Mutating a nanobody against an Hpt domain-containing protein

The target is an Hpt domain-containing protein from Alphaproteobacteria: MTERPDQAGRGKGKKMLTNGRTKRRQASKTEAADPAIFDRAQLHQYTAGNGALERELIGLFLGQFAPIRAQLDAAQSGDDWKFAAHTLKGSARSIGAPKIAALAERLETMGYPGPKRRKQAILSELDRAMAAFAMEAEKVVG

The starting nanobody, numbered sequentially along its chain, is: DVQLVESGGGLVQPGGSLRLSCAASESIFPNDIMAWYRQGPGEQRELVAVIAGDTDTAYADSVKGRFTISRDNAKNMVYLLMSNLRPEDTAVYYCNRIRKGPWGQGTQVTVSS

Predicted starting complex, target first:
């Protein structure tokens, strides 16, 4: 009779070992430019050069990061995860934060729950990028 | 909302060290971006150090390698360890959640021989 209880377990996380490859990918990463922390020209273009609007948008973005970041920590479904990552990506693109946008896209593409070690590494990189962005953006609003 | 009280300032000679403390009146969420600012005589307030998450930091070029920001979320505290202080570090130091007001009274740091 049909004996197909071979339901796939949840061994998905073990595929995401990230040794060795990092060393081999160094040259490729060096060739590809890292996204900028803050692209003031992009923000300037989006705001049509309106300085007051630029300051307002930077303030809103800085203020919304903590709630969005908490949503990523608290996510309990793929929909929760995708909504938070997608929102961060869109906001970061609008404000001229292409590094943060790229990290948010990696989180979105990775999906939920995602490999635990890779997720934590990207979130740490996101926090670091956000600290750097805040430092750069304060020079503008300053 | 959240009130932040700075302390730990004082008079110190060049090359000296101080540790500033920032006590929050309410819980600081782990994802709040916390910062130290300073305002020297006749100067605009400037961002000095930022911490996001537990250990992800950024610093103004003028203090890199000399200042360390840290946080203790269980105690609702943020710290600024300042070493190798210089006369140009003389300022009133403020902590805040990034892009939030209001400002506290700050704590005076004076570096003078």
């Amino acid at each position: 009779m049909t004996e197909r209880p071979d339901q796939a377990g949840r061994g998905k996380g073990k595929k995401m070992l990230t040794n060795g490859r990092t060393k081999r990918r160094q040259a490729s990463k060096t060739e590809a430019a890292d996204p900028a922390i803050f692209d003031r020209a992009q923000l300037h273009q989006y705001t049509a050069g309106n300085g007051a609007l630029e300051r307002e948008l930077i303030g809103l973005f800085l203020g919304q990061f903590a709630p969005i970041r908490a949503q990523l920590d608290a996510a309990q479904s793929g929909d929760d995860w995708k909504f938070a990552a997608h929102t961060l990506k869109g906001s970061a693109r609008s404000i001229g934060a292409p590094k943060i946008a790229a990290l948010a896209e990696r989180l979105e593409t990775m999906g939920y729950p995602g490999p635990k070690r890779r997720k934590q590494a990207i979130l740490s990189e996101l926090d670091r990028a956000m600290a750097a962005f805040a430092m750069e953006a304060e020079k503008v609003v300053g | 909302d959240v009130q932040l009280v700075e302390s730990g300032g004082g008079l110190v000679q060049p090359g000296g060290s101080l540790r500033l403390s920032c006590a929050a009146s309410e819980s600081i969420f782990p994802n709040d971006i916390m910062a130290w600012y300073r305002q020297g005589p006749g100067e605009q307030r400037e961002l000095v150090a930022v911490i996001a998450g537990d250990t992800d930091t950024a610093y103004a070029d003028s203090v890199k390698g000399r200042f360390t920001i840290s946080r203790d979320n269980a105690k609702n505290m943020v710290y600024l360890l300042m070493s190798n202080l210089r006369p140009e570090d003389t300022a009133v130091y403020y902590c805040n959640r990034i892009r939030k007001g209001p400002w506290g009274q700050g704590t005076q740091v004076t570096v003078s021989s």

Every structure and every verdict on binding here comes from a computed prediction of the interface, not a measurement.

The first mutant pairs I33→V in CDR1 with A52→H in CDR2. The binder's I33 rests against the target's F65 and M130, and its A52 against D127. With both mutations in, the starting design, our incumbent, is predicted to be by far the better binder. The mutant has no reliable modelled pose. Trimming a hydrophobic contact could hurt, as could wedging in a polar ring, and the two effects can't be separated.

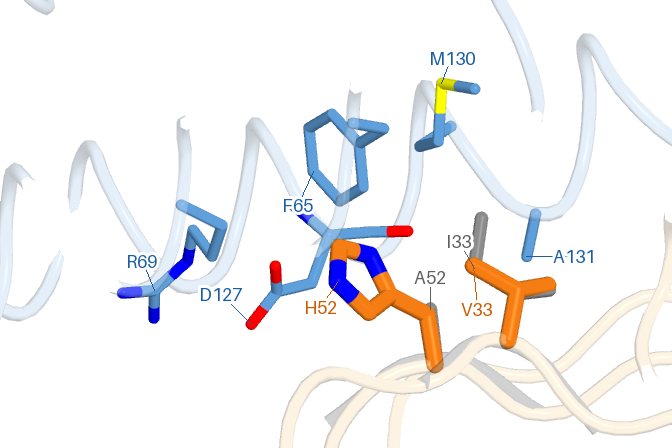
A52→H and I33→V laid onto the incumbent's pose near F65, D127 and M130, with old side chains gray, new ones orange and target residues blue. In every panel, a dashed line is a polar contact in that particular model; some don't hold up in repeat predictions, and the text doesn't count them.

Next come G53→T and D56→T, both in CDR2. G53 grazes the target's D127, while D56 lies against D127 and R128, close to a like charge on the former and forming a salt bridge with the latter. Once these are made, the predicted interaction is badly undermined. No convincing complex emerges, though threonine branches close to the backbone and may be awkward in this loop.

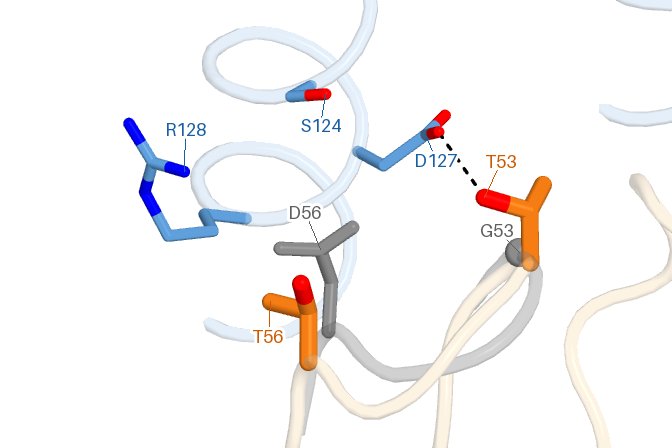
G53→T and D56→T beside the target's S124, D127 and R128.

A52→K lengthens the small side chain facing the target's D127, and Y59→F removes the hydroxyl from a CDR2 tyrosine that skims the target's M135. Modelling suggests that the pair greatly loosens binding. Lysine might seem a natural partner for aspartate, but no trustworthy pose forms. Position 52 may lack room for a long, charged side chain.

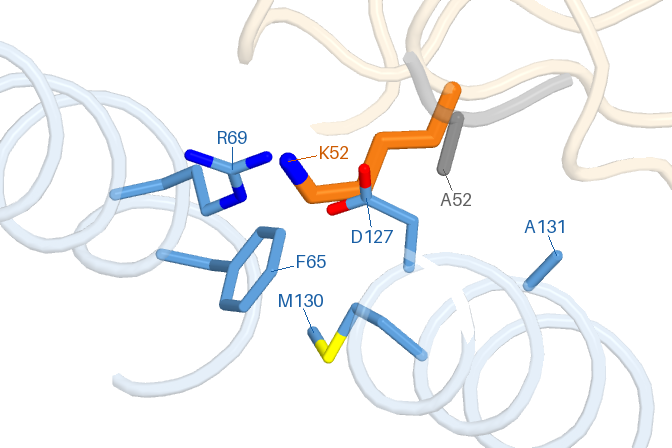
A52→K laid onto the incumbent's pose among the target's F65, R69, D127, M130 and A131.

N31→V in CDR1 comes with I98→F in CDR3. N31 sits against the target's R69 and A70, and I98 against its A134. Against the incumbent, this mutant loses heavily on predicted affinity. Its placement is uncertain, but valine gives up hydrogen bonding beside an arginine, and phenylalanine may be too bulky for position 98.

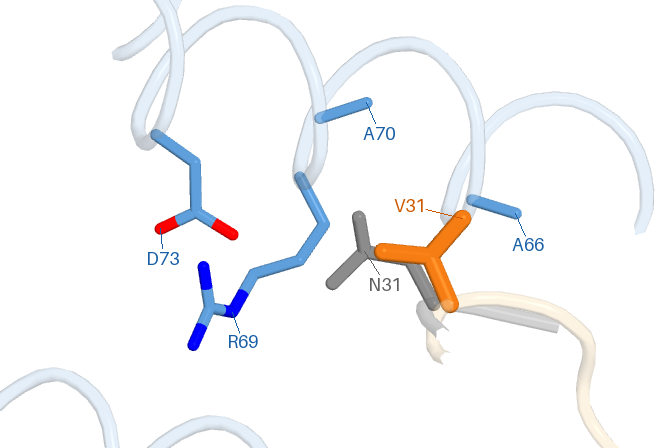
N31→V near the target's A66, R69, A70 and D73.

Another mutant combines G53→E with Y59→F, at two positions that only brush the target, at D127 and M135 respectively. The pair is a predicted loss for binding, and the model cannot settle on a pose. A glutamate beside D127 could be repelled, although the missing tyrosine hydroxyl may also matter.

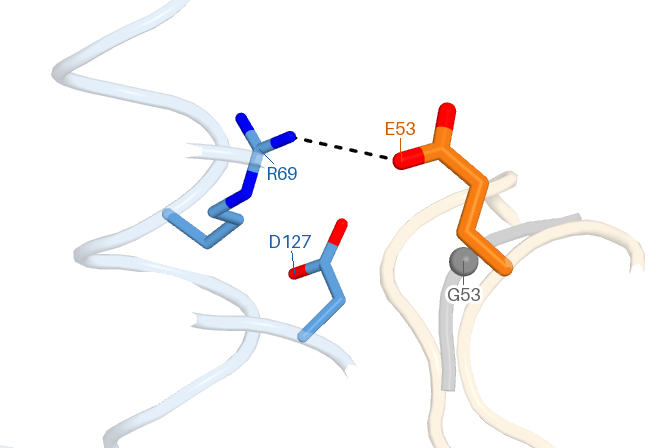
G53→E beside the target's R69 and D127.

D56→R reverses the charge that pairs with the target's R128, and A58→V enlarges a CDR2 residue lying on the target's A131 and M135. Together they render the binder far less potent in the prediction. There is no dependable pose to inspect. Plausibly arginine is repelled by R128, or valine crowds a spot where alanine fits closely.

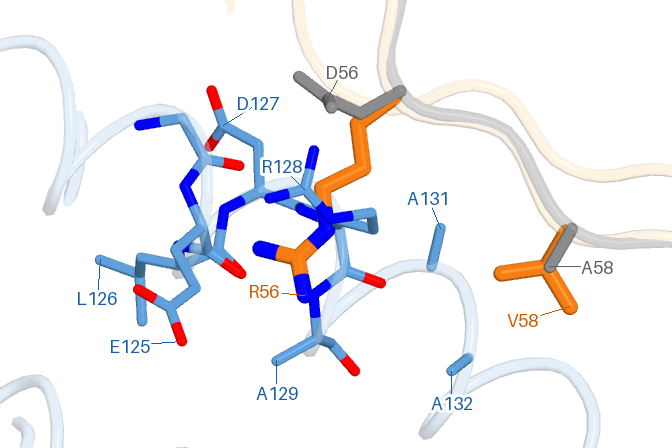
D56→R and A58→V laid onto the incumbent's pose along the target's D127, R128, A131 and A132.

D32→S in CDR1 and T57→R in CDR2 alter residues that make only glancing contact, with the target's A66 and A131 respectively. If they go ahead, the incumbent is expected to remain much the better binder. The mutant cannot be placed with confidence, and such light original contacts don't explain the result.

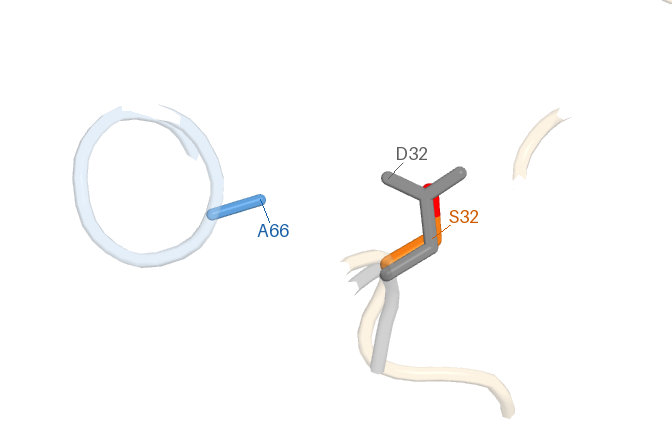
D32→S next to the target's A66.

V50→I extends a CDR2 side chain that sits on the target's A131, while R99→Q takes the charge off a CDR3 residue that leans on the target's L62. Once both are made, the computed interaction is severely weakened, leaving no credible pose. Even one extra carbon may be too much at position 50, but the glutamine could also be responsible.

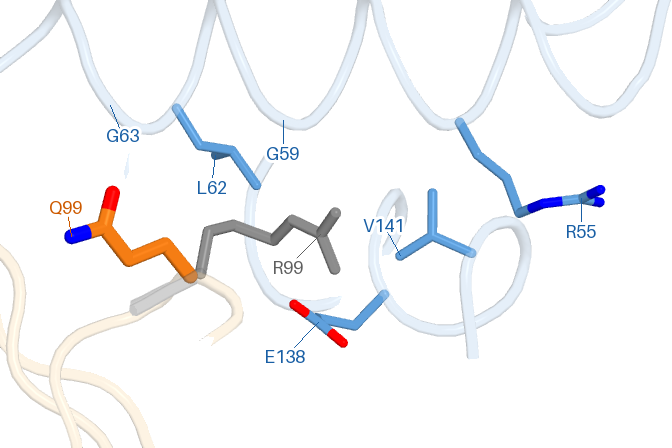
R99→Q laid onto the incumbent's pose near the target's R55, L62 and E138.

V50→I is then paired with D56→L, changing the binder's contact with A131 and its acidic contact with D127 and R128. Modelling suggests that this loosens binding sharply, and again the pose is unresolved. The recurrence of isoleucine adds suspicion at position 50, though leucine's greasy bulk may also sit poorly against charged residues.

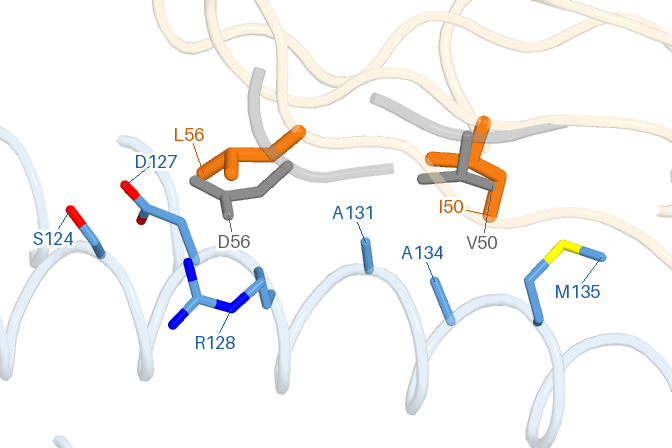
D56→L and V50→I facing the target's D127, R128, A131 and A134.

N31→Y and D32→E change neighbors in CDR1, where N31 touches the target's R69 and A70 and D32 just reaches its A66. Against the incumbent, this mutant wins on predicted affinity. Y31 keeps the asparagine's partners, spreads onto the target's A66 and D73, and hydrogen bonds to D73, while E32 still only grazes A66. The contacts hint that a broad ring with a polar tip suits this partly charged patch, though tyrosine is not tested alone. Both mutations are carried forward in a new incumbent.

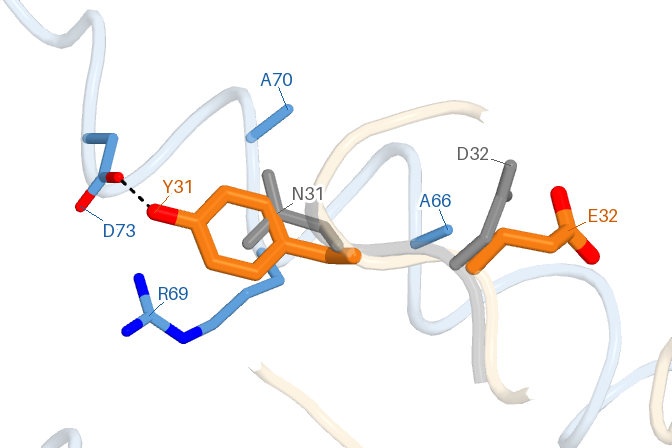
N31→Y and D32→E against the target's A66, R69, A70 and D73.

Y31→I replaces that tyrosine, with its hydrogen bond to the target's D73, and D56→Y puts a ring in place of the aspartate paired with R128. The combination is a large predicted loss for binding and yields no reliable pose. Isoleucine lacks tyrosine's reach and hydroxyl, and position 56 may have no space for an aromatic group.

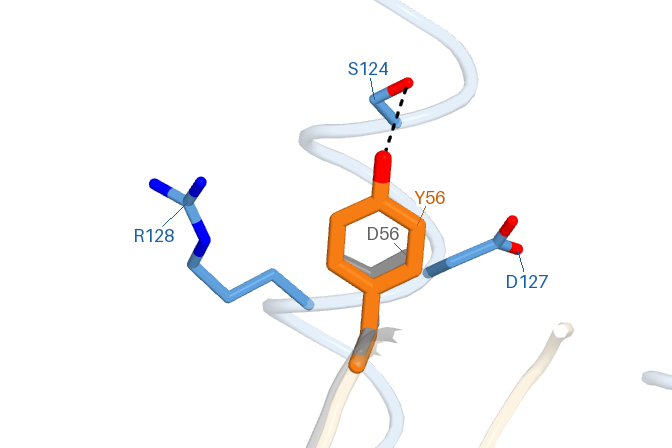
D56→Y near the target's S124, D127 and R128.

D56→A is tried with I98→P. In the incumbent, D56 still lies against the target's D127 and R128, and I98 touches its L62 and A134. These mutations render the binder far more potent in the prediction. A56 stays in contact with D127 and R128, shedding both the salt bridge and the like-charge pairing. P98 only skims L62, but the binder's R99 now meets the target's I58 and hydrogen bonds to the backbone of G142.

The salt bridge therefore looks dispensable. Since threonine, arginine, leucine and tyrosine at 56 all appear in losing mutants, small size may matter along with the removal of charge. Proline may also help by stiffening CDR3, so neither mutation gets sole credit. The incumbent now carries both.

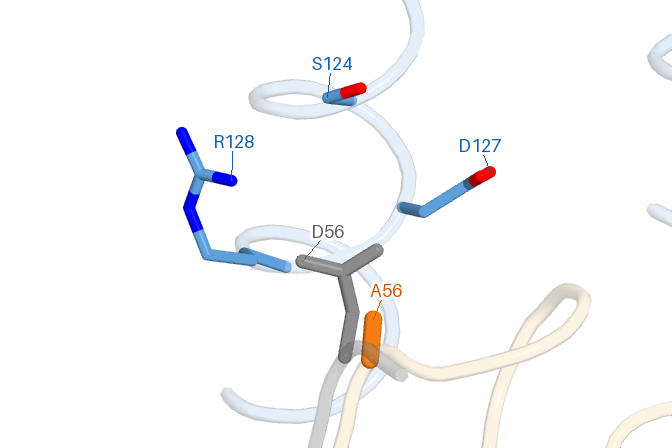
D56→A beside the target's S124, D127 and R128.

The next pair is V50→Y and R99→L. V50 now rests on the target's A131 and A134, while R99 lies along its I58 and G59, forms a salt bridge with E138 and bonds to the G142 backbone. If these go ahead, the incumbent is predicted to be the much better binder. Y50 leaves A131 and contacts A134, M135 and E138, hydrogen bonding to E138, as does the binder's framework Y37. L99 touches I58, G59, E138 and V141 but lacks arginine's polar bonds. The new contacts evidently don't compensate, perhaps because tyrosine spoils the close fit over A131.

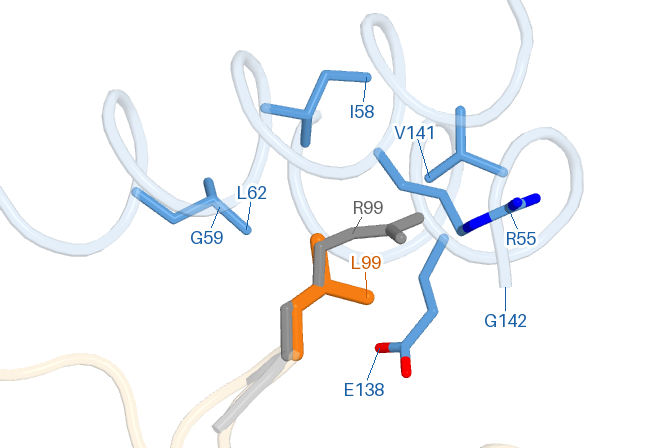
R99→L among the target's I58, G59, E138, V141 and G142.

Y31→M replaces the ring spanning the target's A66, R69, A70 and D73, and A52→V enlarges a residue now resting on its A131. Once they are made, the predicted interaction is weakened. M31 retains only A66 and R69, losing the hydrogen bond to D73, and the binder's R99 loses its bond to G142. V52, by contrast, reaches F65, D127 and M130 as well as A131. The shrunken contact at 31 seems the likelier cost.

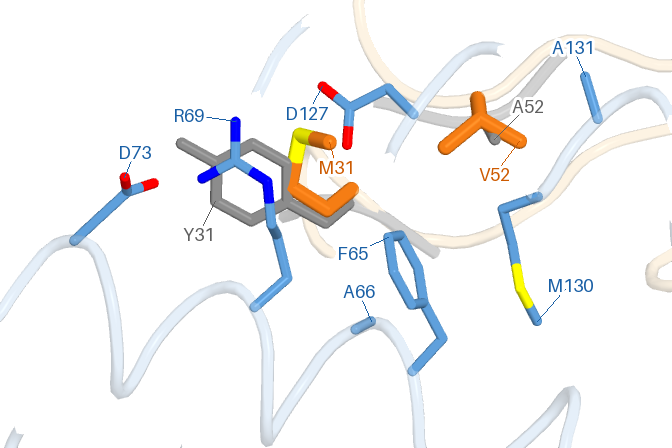
Y31→M and A52→V near the target's F65, A66, R69, D73, M130 and A131.

G53→H adds a side chain where glycine brushes the target's D127, and R99→M replaces the arginine that touches I58 and G59 and bonds to E138 and G142. The modelled complex suggests that binding is about unchanged. H53 hydrogen bonds to the target's R69 and D127, and M99 lies along R55, I58, G59, A137 and E138. Elsewhere in the binder, Y37 bonds to E138 and P98 settles on L62, but A52 loses A131. These gains may simply offset the losses, including arginine's polar bonds. The incumbent stays.

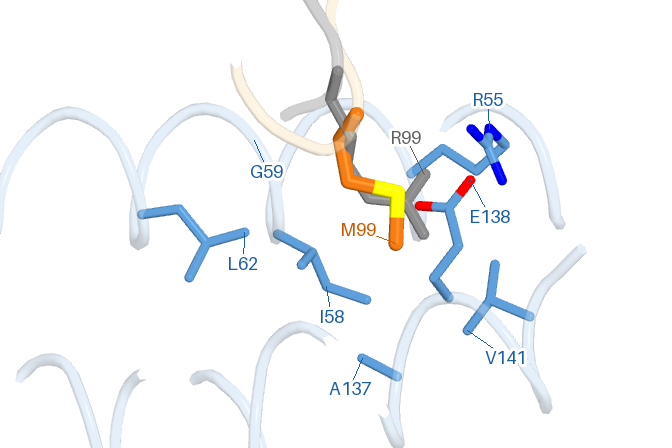
R99→M among the target's R55, I58, G59, A137 and E138.

A52→V returns alongside R99→F, changing the alanine on the target's A131 and the arginine paired with its E138. Against the incumbent, this mutant wins on predicted affinity. V52 again nestles against F65, D127, M130 and A131. F99 gives up arginine's polar bonds and covers R55, I58, L62, A137 and E138. The binder's Y31 also shifts, leaving A70 and D73 to touch F65 and D127 and hydrogen bond to R69. Valine probably fills a mostly hydrophobic hollow, and the flat phenyl ring may cover its patch better than leucine or methionine, neither of which is seen resting on L62. Their separate shares are unknown, and both are kept.

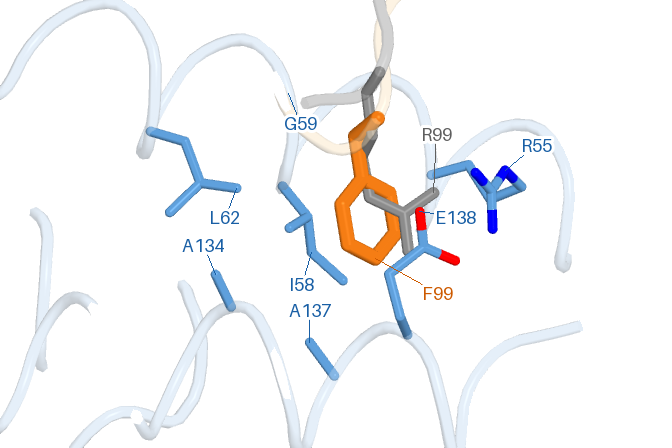
R99→F against the target's R55, I58, L62, A137 and E138.

That mutant is the best design overall, with a confidently modelled interface and far stronger predicted binding than the start. It carries N31→Y, D32→E, A52→V, D56→A, I98→P and R99→F: DVQLVESGGGLVQPGGSLRLSCAASESIFPYEIMAWYRQGPGEQRELVAVIVGDTATAYADSVKGRFTISRDNAKNMVYLLMSNLRPEDTAVYYCNRPFKGPWGQGTQVTVSS

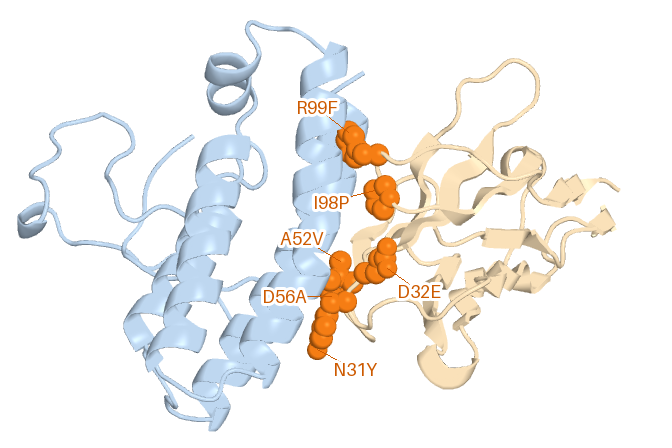
The whole final complex, with the target pale blue, the binder pale orange and the side chains that differ from the start shown as orange spheres.

The predictions favor a binder that fits closely against this target's helices, largely through nonpolar contacts, with an aromatic residue in both CDR1 and CDR3. At binder position 31 they favor tyrosine, whose ring can lie along the target's R69 and whose hydroxyl can find a polar partner. At 99 they favor phenylalanine over the target's I58 and L62, with proline beside it at 98. In between, the binder's I33 and V52 supply compact hydrophobic side chains for the target's F65 and M130. Its V50 and A58 stay small over A131, and A56 stays small and neutral beside D127 and R128. The framework contributes too, with L47 on the target's M135 and E138 and Y37 hydrogen bonding to E138.

The predictions lean against extra bulk at 50, 56, 58 and 98, large polar residues at 52, and aliphatic replacements at 31. They give little reason to preserve the salt bridges at 56 and 99 for their own sake. Because every mutant changes two positions, these preferences are inferences from combinations.